The nanobody in this study covers a patch of a Burkholderia DUF3562 domain-containing protein where a loop joins two helices. The first helix presents acidic and nonpolar side chains, the loop offers exposed backbone, and an arginine stands near the start of the second helix. The structures are all predictions, and every verdict on binding is computed from them rather than measured.

Target sequence: MHQDTLFDSLLAAARRRSITEGEVMHMLDDEIARLADGARIHDYLRVIAIRRVRERIVSHARAADEAHARRPGAR

Starting nanobody: QVQLQESGGGLVQAGGSLRLSCVASGRLSRYNEMVWFRQAPGKERKFVAAIYLEKINYAESVKGRFTISRDNAKNTVHLQMNSLKPEDTAVYYCHSSRIALGEHYWGKGTQVTVSS

Predicted starting complex, target first:
């Protein structure tokens, strides 16, 4: 039963970065609020928000990995 | 796991006022969209008013007469209904959603009857 595959992919990416599910929900809530243009919230915004939050998590990890590579002795 | 309970319905003469309340049990986030719908006998459920964060929308048929408001501290949403008309007669339902979670909750409804 794979009725929310996009969300599961987001959670998997977040787990690889030690980002909690609660933090993911906060990021999604914020993104949906940013995308909304009124008080009637369409379910389609969830799909867009999940994609954008996932992109942010992946992009942030790349920047952190590059910073670590340049700093000898960094954790 | 969220339960919604409406109250404040009743019988009122045309031109009168009612104030509906929707109290949530369980945890609501400030990010929950809160919506009032109404359903007249034999008709489809129709949108009345919504509040999401600081944004508010009304159905055209109720603008200027109805006011939605939210008390996050009490997990309560209100619908102030003024200048009531017989065509406002319906069961009024409270609905909540948190789109990030894909969760939707409905109350059981409260009857509003506006007599001529």
């Amino acid at each position: 039963m794979h009725q929310d595959t996009l969300f599961d992919s987001l959670l998997a990416a977040a787990r690889r970065r030690s980002i909690t599910e609660g933090e993911v929900m906060h990021m999604l809530d914020d993104e949906i609020a940013r995308l909304a243009d009124g008080a009637r919230i369409h379910d389609y915004l969830r799909v867009i928000a999940i994609r954008r939050v996932r992109e942010r998590i992946v992009s942030h990890a790349r920047a952190a990995d590059e910073a670590h590579a340049r700093r000898p002795g960094a954790r | 796991q969220v339960q919604l309970q409406e109250s404040g319905g009743g019988l009122v003469q045309a031109g009168g006022s009612l104030r509906l309340s929707c109290v949530a049990s369980g945890r609501l986030s400030r990010y929950n969209e809160m919506v009032w719908f109404r359903q007249a006998p034999g008709k489809e459920r129709k949108f009345v008013a919504a509040i999401y964060l600081e944004k508010i929308n009304y159905a055209e048929s109720v603008k200027g007469r109805f006011t939605i408001s939210r008390d996050n501290a009490k997990n309560t949403v209100h619908l102030q209904m003024n200048s009531l008309k017989p065509e406002d007669t319906a069961v009024y339902y409270c609905h909540s959603s948190r789109i990030a979670l894909g969760e939707h909750y409905w109350g059981k409804g409260t009857q509003v009857t506006v007599s001529s």

Numbering is sequential along each chain, not by an antibody scheme. At the start, the binder's CDR2 lies along the target from Ala33 to Arg40, CDR1 meets Asp29, Asp30 and Ile41, and CDR3 spans from Met25 across to Arg46. All changes are made in the binder, and each mutant is built on and compared with the incumbent, the best design so far.

The first mutant is Y31T/N57H/H104T. Binder Tyr31 rests against target Asp29 and hydrogen-bonds to Asp30, Asn57 bonds to the backbone of target Ala39, and His104 grazes target Asp43. Predicted binding is greatly reduced. The model cannot place this mutant reliably, and with a change in each CDR, none can be singled out.

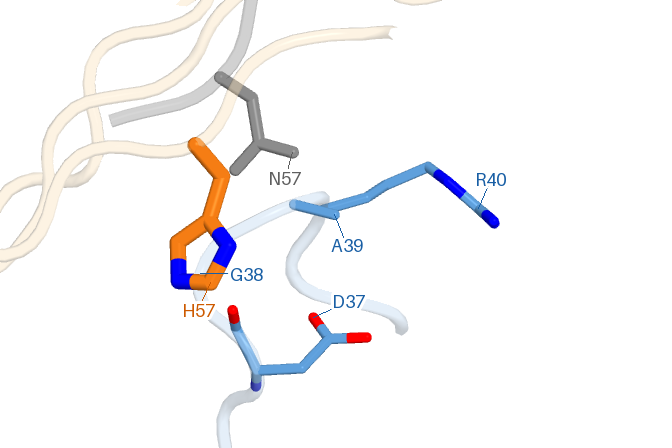
N57H beside target Gly38, Ala39 and Arg40, with the old side chain gray, the new one orange and the target's residues blue. These views use one predicted model apiece and draw its polar contacts as dashes; the text follows the consensus of the predictions, so the two can differ.

N57D alters only the CDR2 asparagine that bonds to target Ala39. The change is predicted to be helpful, and the mutant becomes the incumbent. Asp57 keeps that bond and also reaches the backbone of target Arg40. A carboxylate is a good acceptor for backbone NH groups, and the nearby arginine may favor its negative charge.

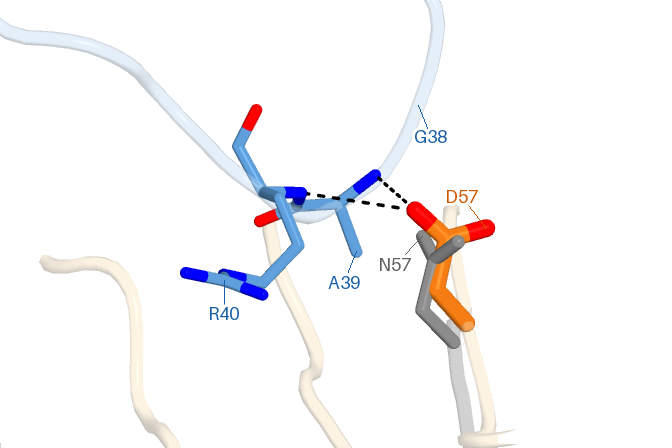
N57D with target Gly38, Ala39 and Arg40.

In I56T/L101W/G102Q, binder Ile56 only brushes target Ala39, Leu101 leans on target Met25, and Gly102 hardly reaches target Arg46. Predicted binding is stronger, so all three changes are carried forward. Thr56 remains peripheral, Trp101 stays on Met25, Gln102 now lies against Arg46, and binder Ile99 gains contact with target Leu45. The larger CDR3 side chains may fill the interface better, although the credit cannot be divided.

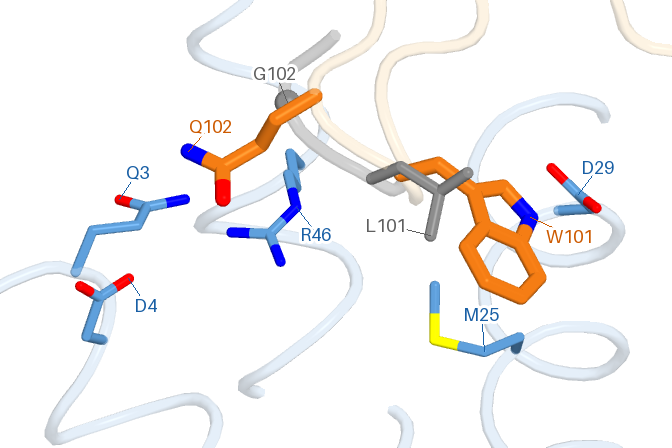
L101W and G102Q with target Met25, Asp29 and Arg46.

R98F replaces the CDR3 arginine that forms a salt bridge with target Asp29. It is expected to hurt badly, and no dependable complex emerges. Phenylalanine offers a carboxylate neither charge nor a hydrogen bond, which suggests that this pairing helps anchor the binder.

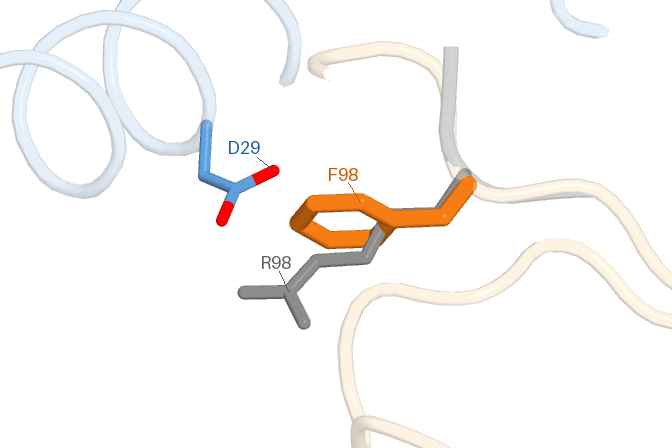
R98F laid onto the earlier design's pose, beside target Asp29.

E33P/A100V/Q102G involves CDR1 and CDR3. Binder Glu33 bonds to the backbone of target Ile41, Ala100 sits against target Leu28 and Asp29 while its backbone bonds to Arg46, and Gln102 flanks that same arginine. Predicted binding is far weaker, and the binding geometry is left uncertain. Proline cannot make the glutamate's bond and valine may crowd the helix, but neither explanation is tested alone.

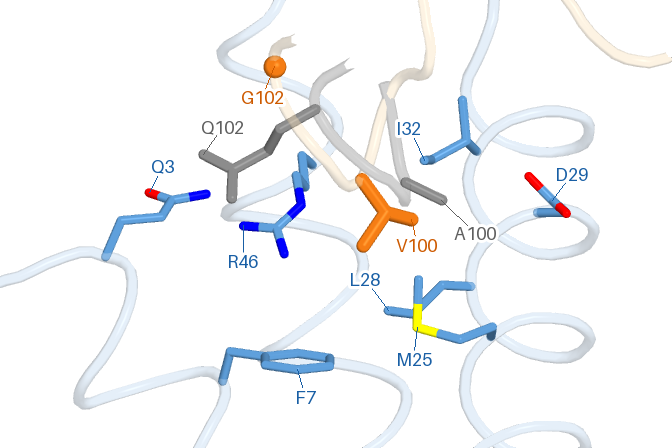
A100V and Q102G laid onto the earlier design's pose, with target Leu28, Asp29 and Arg46.

Binder Ile99 nestles among target Ile32, Ile41, Leu45 and Arg46, and its backbone bonds to Arg46. Changing it through I99E is predicted to be harmful. Glu99 still touches Ile32 and Ile41 but trades Leu45 and Arg46 for Asp43, and binder Asp57 loses its hold on the target loop. A new bond from binder Gln102 to Arg46 does not compensate. The likely cost is placing a charge in a greasy hollow, close to another acid.

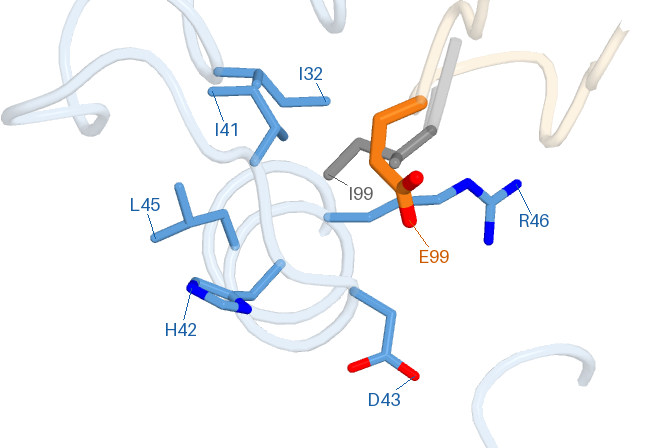
I99E with target Ile32, Ile41, Asp43, Leu45 and Arg46.

I99V shortens the same isoleucine by one carbon. Predicted binding is essentially unchanged, and the incumbent stays. Val99 retains target Ile32, Ile41 and Arg46 while giving up Leu45 and the backbone bond, and binder Gln102 again bonds to Arg46. Since valine and glutamate both forfeit those contacts, nonpolar character is probably what separates them.

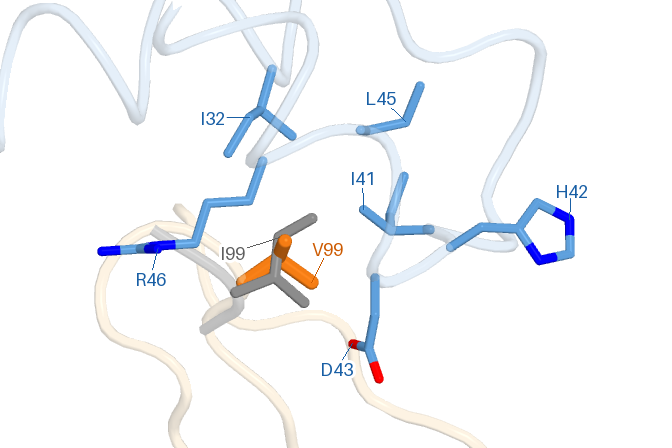
I99V with target Ile32, Ile41, Leu45 and Arg46.

The mutant E33P/D57S/W101L replaces the binder's Glu33 and Asp57, both bonded to the backbone of the target loop, along with Trp101, which lies on target Met25. The set is predicted to diminish binding sharply and yields no trustworthy arrangement. Weakening the loop bonds from both sides is a plausible cause, though the tryptophan may also be missed.

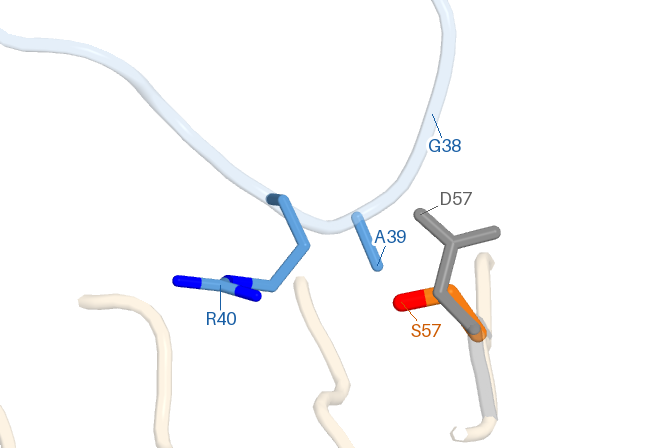
D57S laid onto the earlier design's pose, with target Gly38, Ala39 and Arg40.

Y31W/I99V/A100G changes binder Tyr31 at target Asp29 and Asp30, Ile99 in the hollow, and Ala100 against target Leu28 and Asp29. Predicted binding is much reduced, with no convincing placement. Valine alone is tolerated, so suspicion falls on the bulkier tryptophan, the more flexible glycine, or the combination.

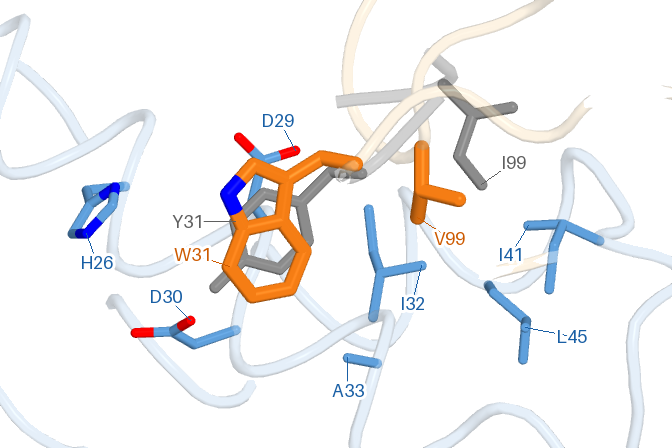
Y31W and I99V laid onto the earlier design's pose, with target Asp29, Asp30, Ile32 and Ile41.

E33N exchanges the CDR1 glutamate, which touches target Ile41 and bonds to its backbone, for a shorter, neutral residue. Predicted binding is improved, making this the new incumbent. Asn33 preserves the Ile41 contacts and adds a bond to the backbone of target Ala39. An amide can both donate and accept hydrogen bonds, which probably suits a stretch of exposed carbonyl and NH groups.

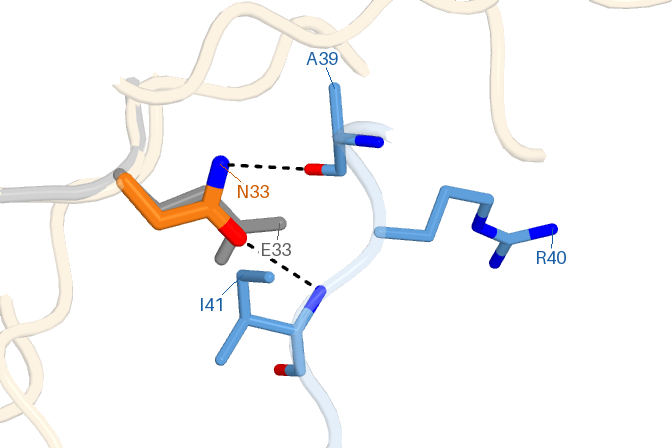
E33N with target Ala39, Arg40 and Ile41.

N33F puts an aromatic ring in place of the asparagine bonded to target Ala39 and Ile41. This is expected to hurt. Phe33 touches both residues but bonds to neither. Binder Gln102 gains a bond to target Arg46, while Tyr52 loses target Ile41, Ile99 loses target Leu45, and His104 loses the bond it makes to target Asp43 in the incumbent. The ring seems to leave the backbone unsatisfied and unsettle its neighbors.

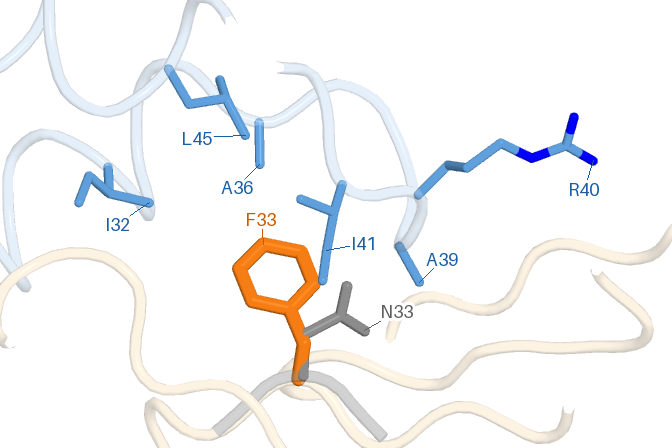
N33F with target Ala39, Arg40 and Ile41.

In L53I/D57F/I99N, binder Leu53 touches target Ala33, Asp57 holds the loop at target Ala39 and Arg40, and Ile99 fills the hollow. Together the changes are predicted to be very harmful, and the model settles on no credible complex. A nonpolar ring faces backbone while a polar amide faces hydrocarbon, and either mismatch could be responsible.

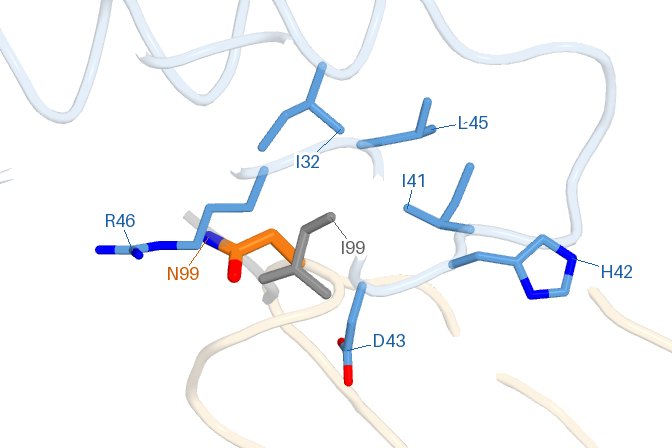
I99N laid onto the earlier design's pose, with target Ile32, Ile41, Leu45 and Arg46.

Y52V replaces a CDR2 tyrosine that bonds to the backbone of target Ala33 and lies across Ala33, Ala36, Ala39 and Ile41. Predicted binding is drastically weaker, and the binder's position becomes doubtful. Small alanines leave room for a broad ring, and valine presumably can neither cover that surface nor supply the hydroxyl's bond.

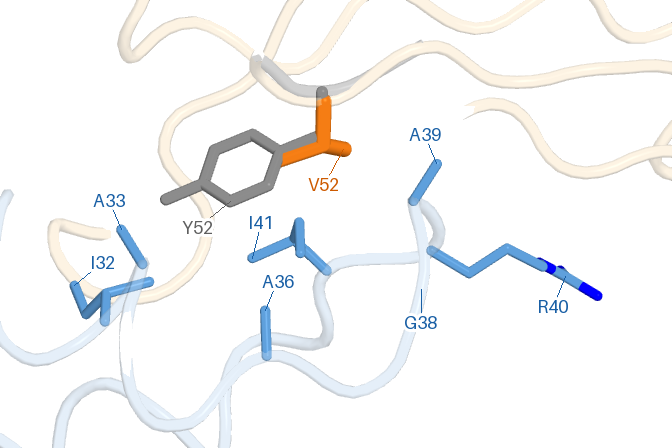
Y52V laid onto the earlier design's pose, with target Ala33, Ala36, Ala39 and Ile41.

Nearby, K55G removes a binder lysine that runs along target Gly38 and Ala39 and bonds to the backbone of Ala36. The change is predicted to diminish binding severely, with no reliable structure to inspect. Lysine may complement the carbonyls exposed where the helix ends, and glycine could also loosen CDR2.

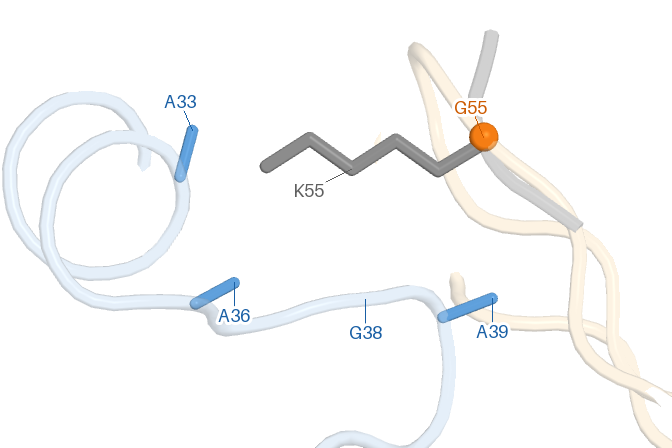
K55G laid onto the earlier design's pose, with target Ala36, Gly38 and Ala39.

D57E lengthens the binder aspartate, which in the incumbent touches target Ala39 and Arg40 and bonds to the Ala39 backbone. It is predicted to be harmless but no real gain, so Asp57 stays. Glu57 bonds to the backbone of both residues, and binder Tyr31 picks up target His26. The carboxylate appears to matter more than its reach.

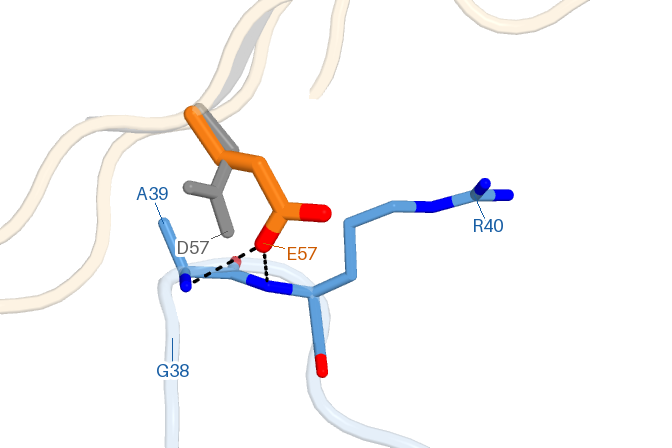
D57E with target Gly38, Ala39 and Arg40.

Y31F/I99L/Q102N takes the hydroxyl from binder Tyr31, the partner of target Asp30, reshapes Ile99 in the hollow, and shortens Gln102 beside target Arg46. Conservative as they look, these changes are expected to hurt greatly, and the modelled complex is unreliable. The missing hydroxyl is one candidate, but leucine's different branching or the shorter amide may contribute.

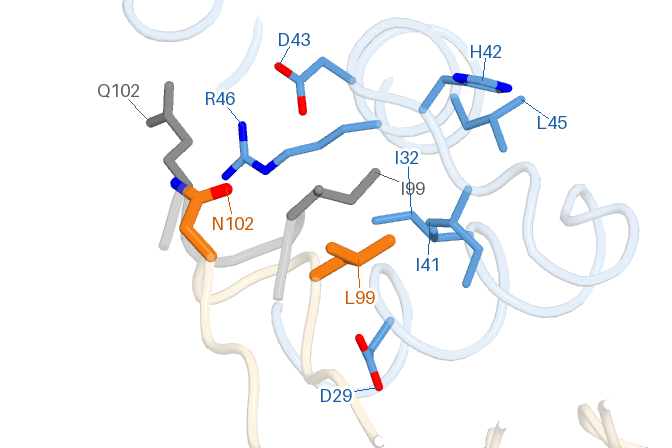
I99L and Q102N with target Ile32, Ile41, Leu45 and Arg46.

Y31A/Y52W/I99F alters binder Tyr31 at the target's aspartates, Tyr52 over its alanines, and Ile99 in its hollow. Predicted binding falls a long way, and no clear binding mode remains. Alanine abandons the bond to target Asp30 and the larger rings may not fit, though their separate effects are unknown.

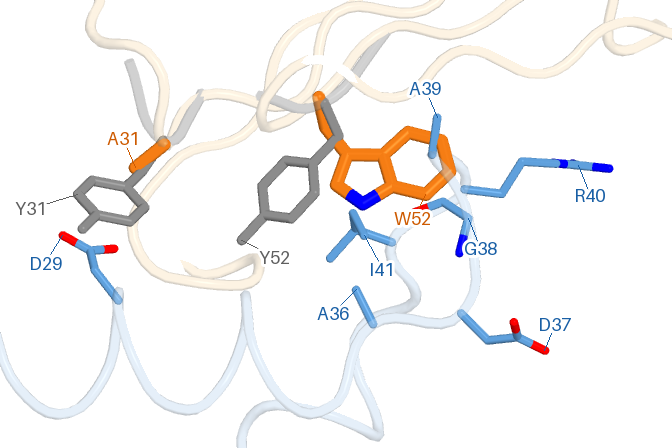
Y31A and Y52W laid onto the earlier design's pose, with target Asp29, Ala36, Ala39 and Ile41.

N33R introduces a long, positive side chain where the binder's asparagine bonds to target Ala39 and Ile41. Predicted binding is much weaker. Arg33 bonds to the Ala39 backbone and still touches Ile41, but no longer bonds to it. As with phenylalanine, the binder loses contact with target Leu45 and its bond to Asp43, while Gln102 bonds to Arg46. The contacts do not explain the larger penalty, which may reflect bulk combined with positive charge near target Arg40.

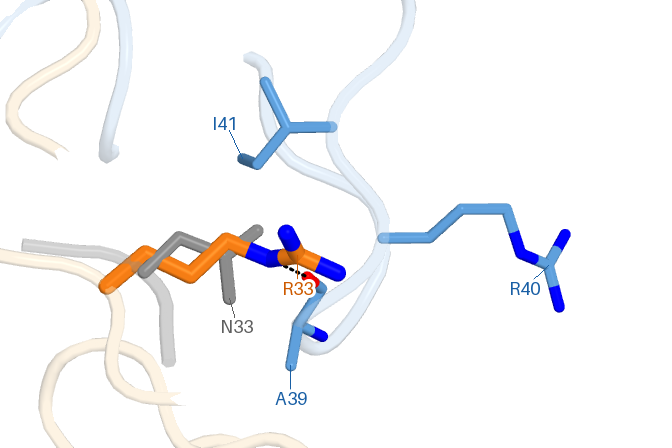
N33R with target Ala39, Arg40 and Ile41.

H104Y replaces the CDR3 histidine that bonds to target Asp43. Predicted binding is about the same, and the incumbent is retained. Tyr104 bonds to Asp43 too, suggesting that either polar ring serves here.

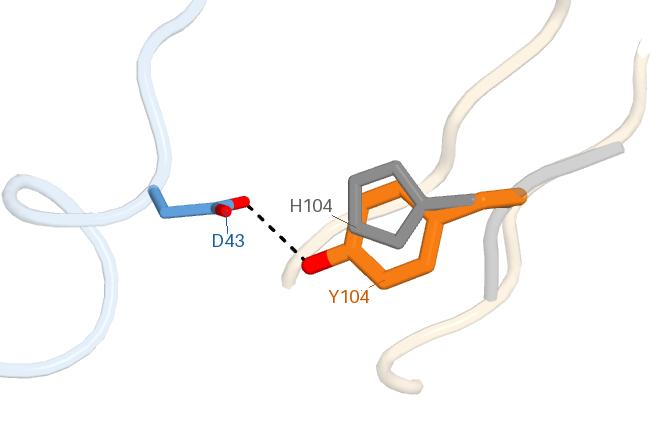
H104Y beside target Asp43.

The best design overall carries E33N/I56T/N57D/L101W/G102Q. Its interface is modelled with confidence, and its predicted binding is far stronger than that of the starting nanobody.

Final nanobody: QVQLQESGGGLVQAGGSLRLSCVASGRLSRYNNMVWFRQAPGKERKFVAAIYLEKTDYAESVKGRFTISRDNAKNTVHLQMNSLKPEDTAVYYCHSSRIAWQEHYWGKGTQVTVSS

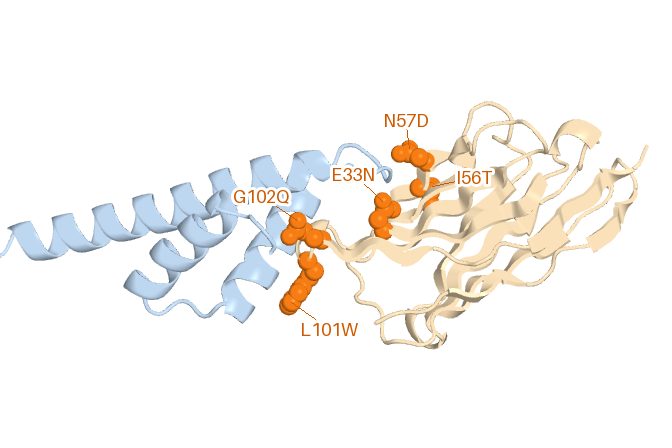
The whole final complex, with the target pale blue, the binder pale orange, and side chains that differ from the start as orange spheres.

Along the target loop from Ala39 to Ile41, the predictions favor side chains that hydrogen-bond to backbone: a compact amide at binder position 33 and a carboxylate of either length at 57. They also favor keeping binder Tyr52 over the target's alanines, Lys55 at the end of the helix, and Arg98 paired with target Asp29. The hollow lined by target Ile32 and Ile41 is best served by isoleucine or valine at binder position 99, and target Asp43 accepts histidine or tyrosine at 104. Binder Trp101 on target Met25 and Gln102 on target Arg46 are favored only as part of a group with Thr56. Binder Tyr31 and Ala100 seem worth keeping, although neither is changed alone.

The changes to avoid, on these predictions, are a bulky or positive residue at binder position 33, an acid at 99, and removal of the tyrosine ring at 52, the lysine at 55 or the salt bridge at 98.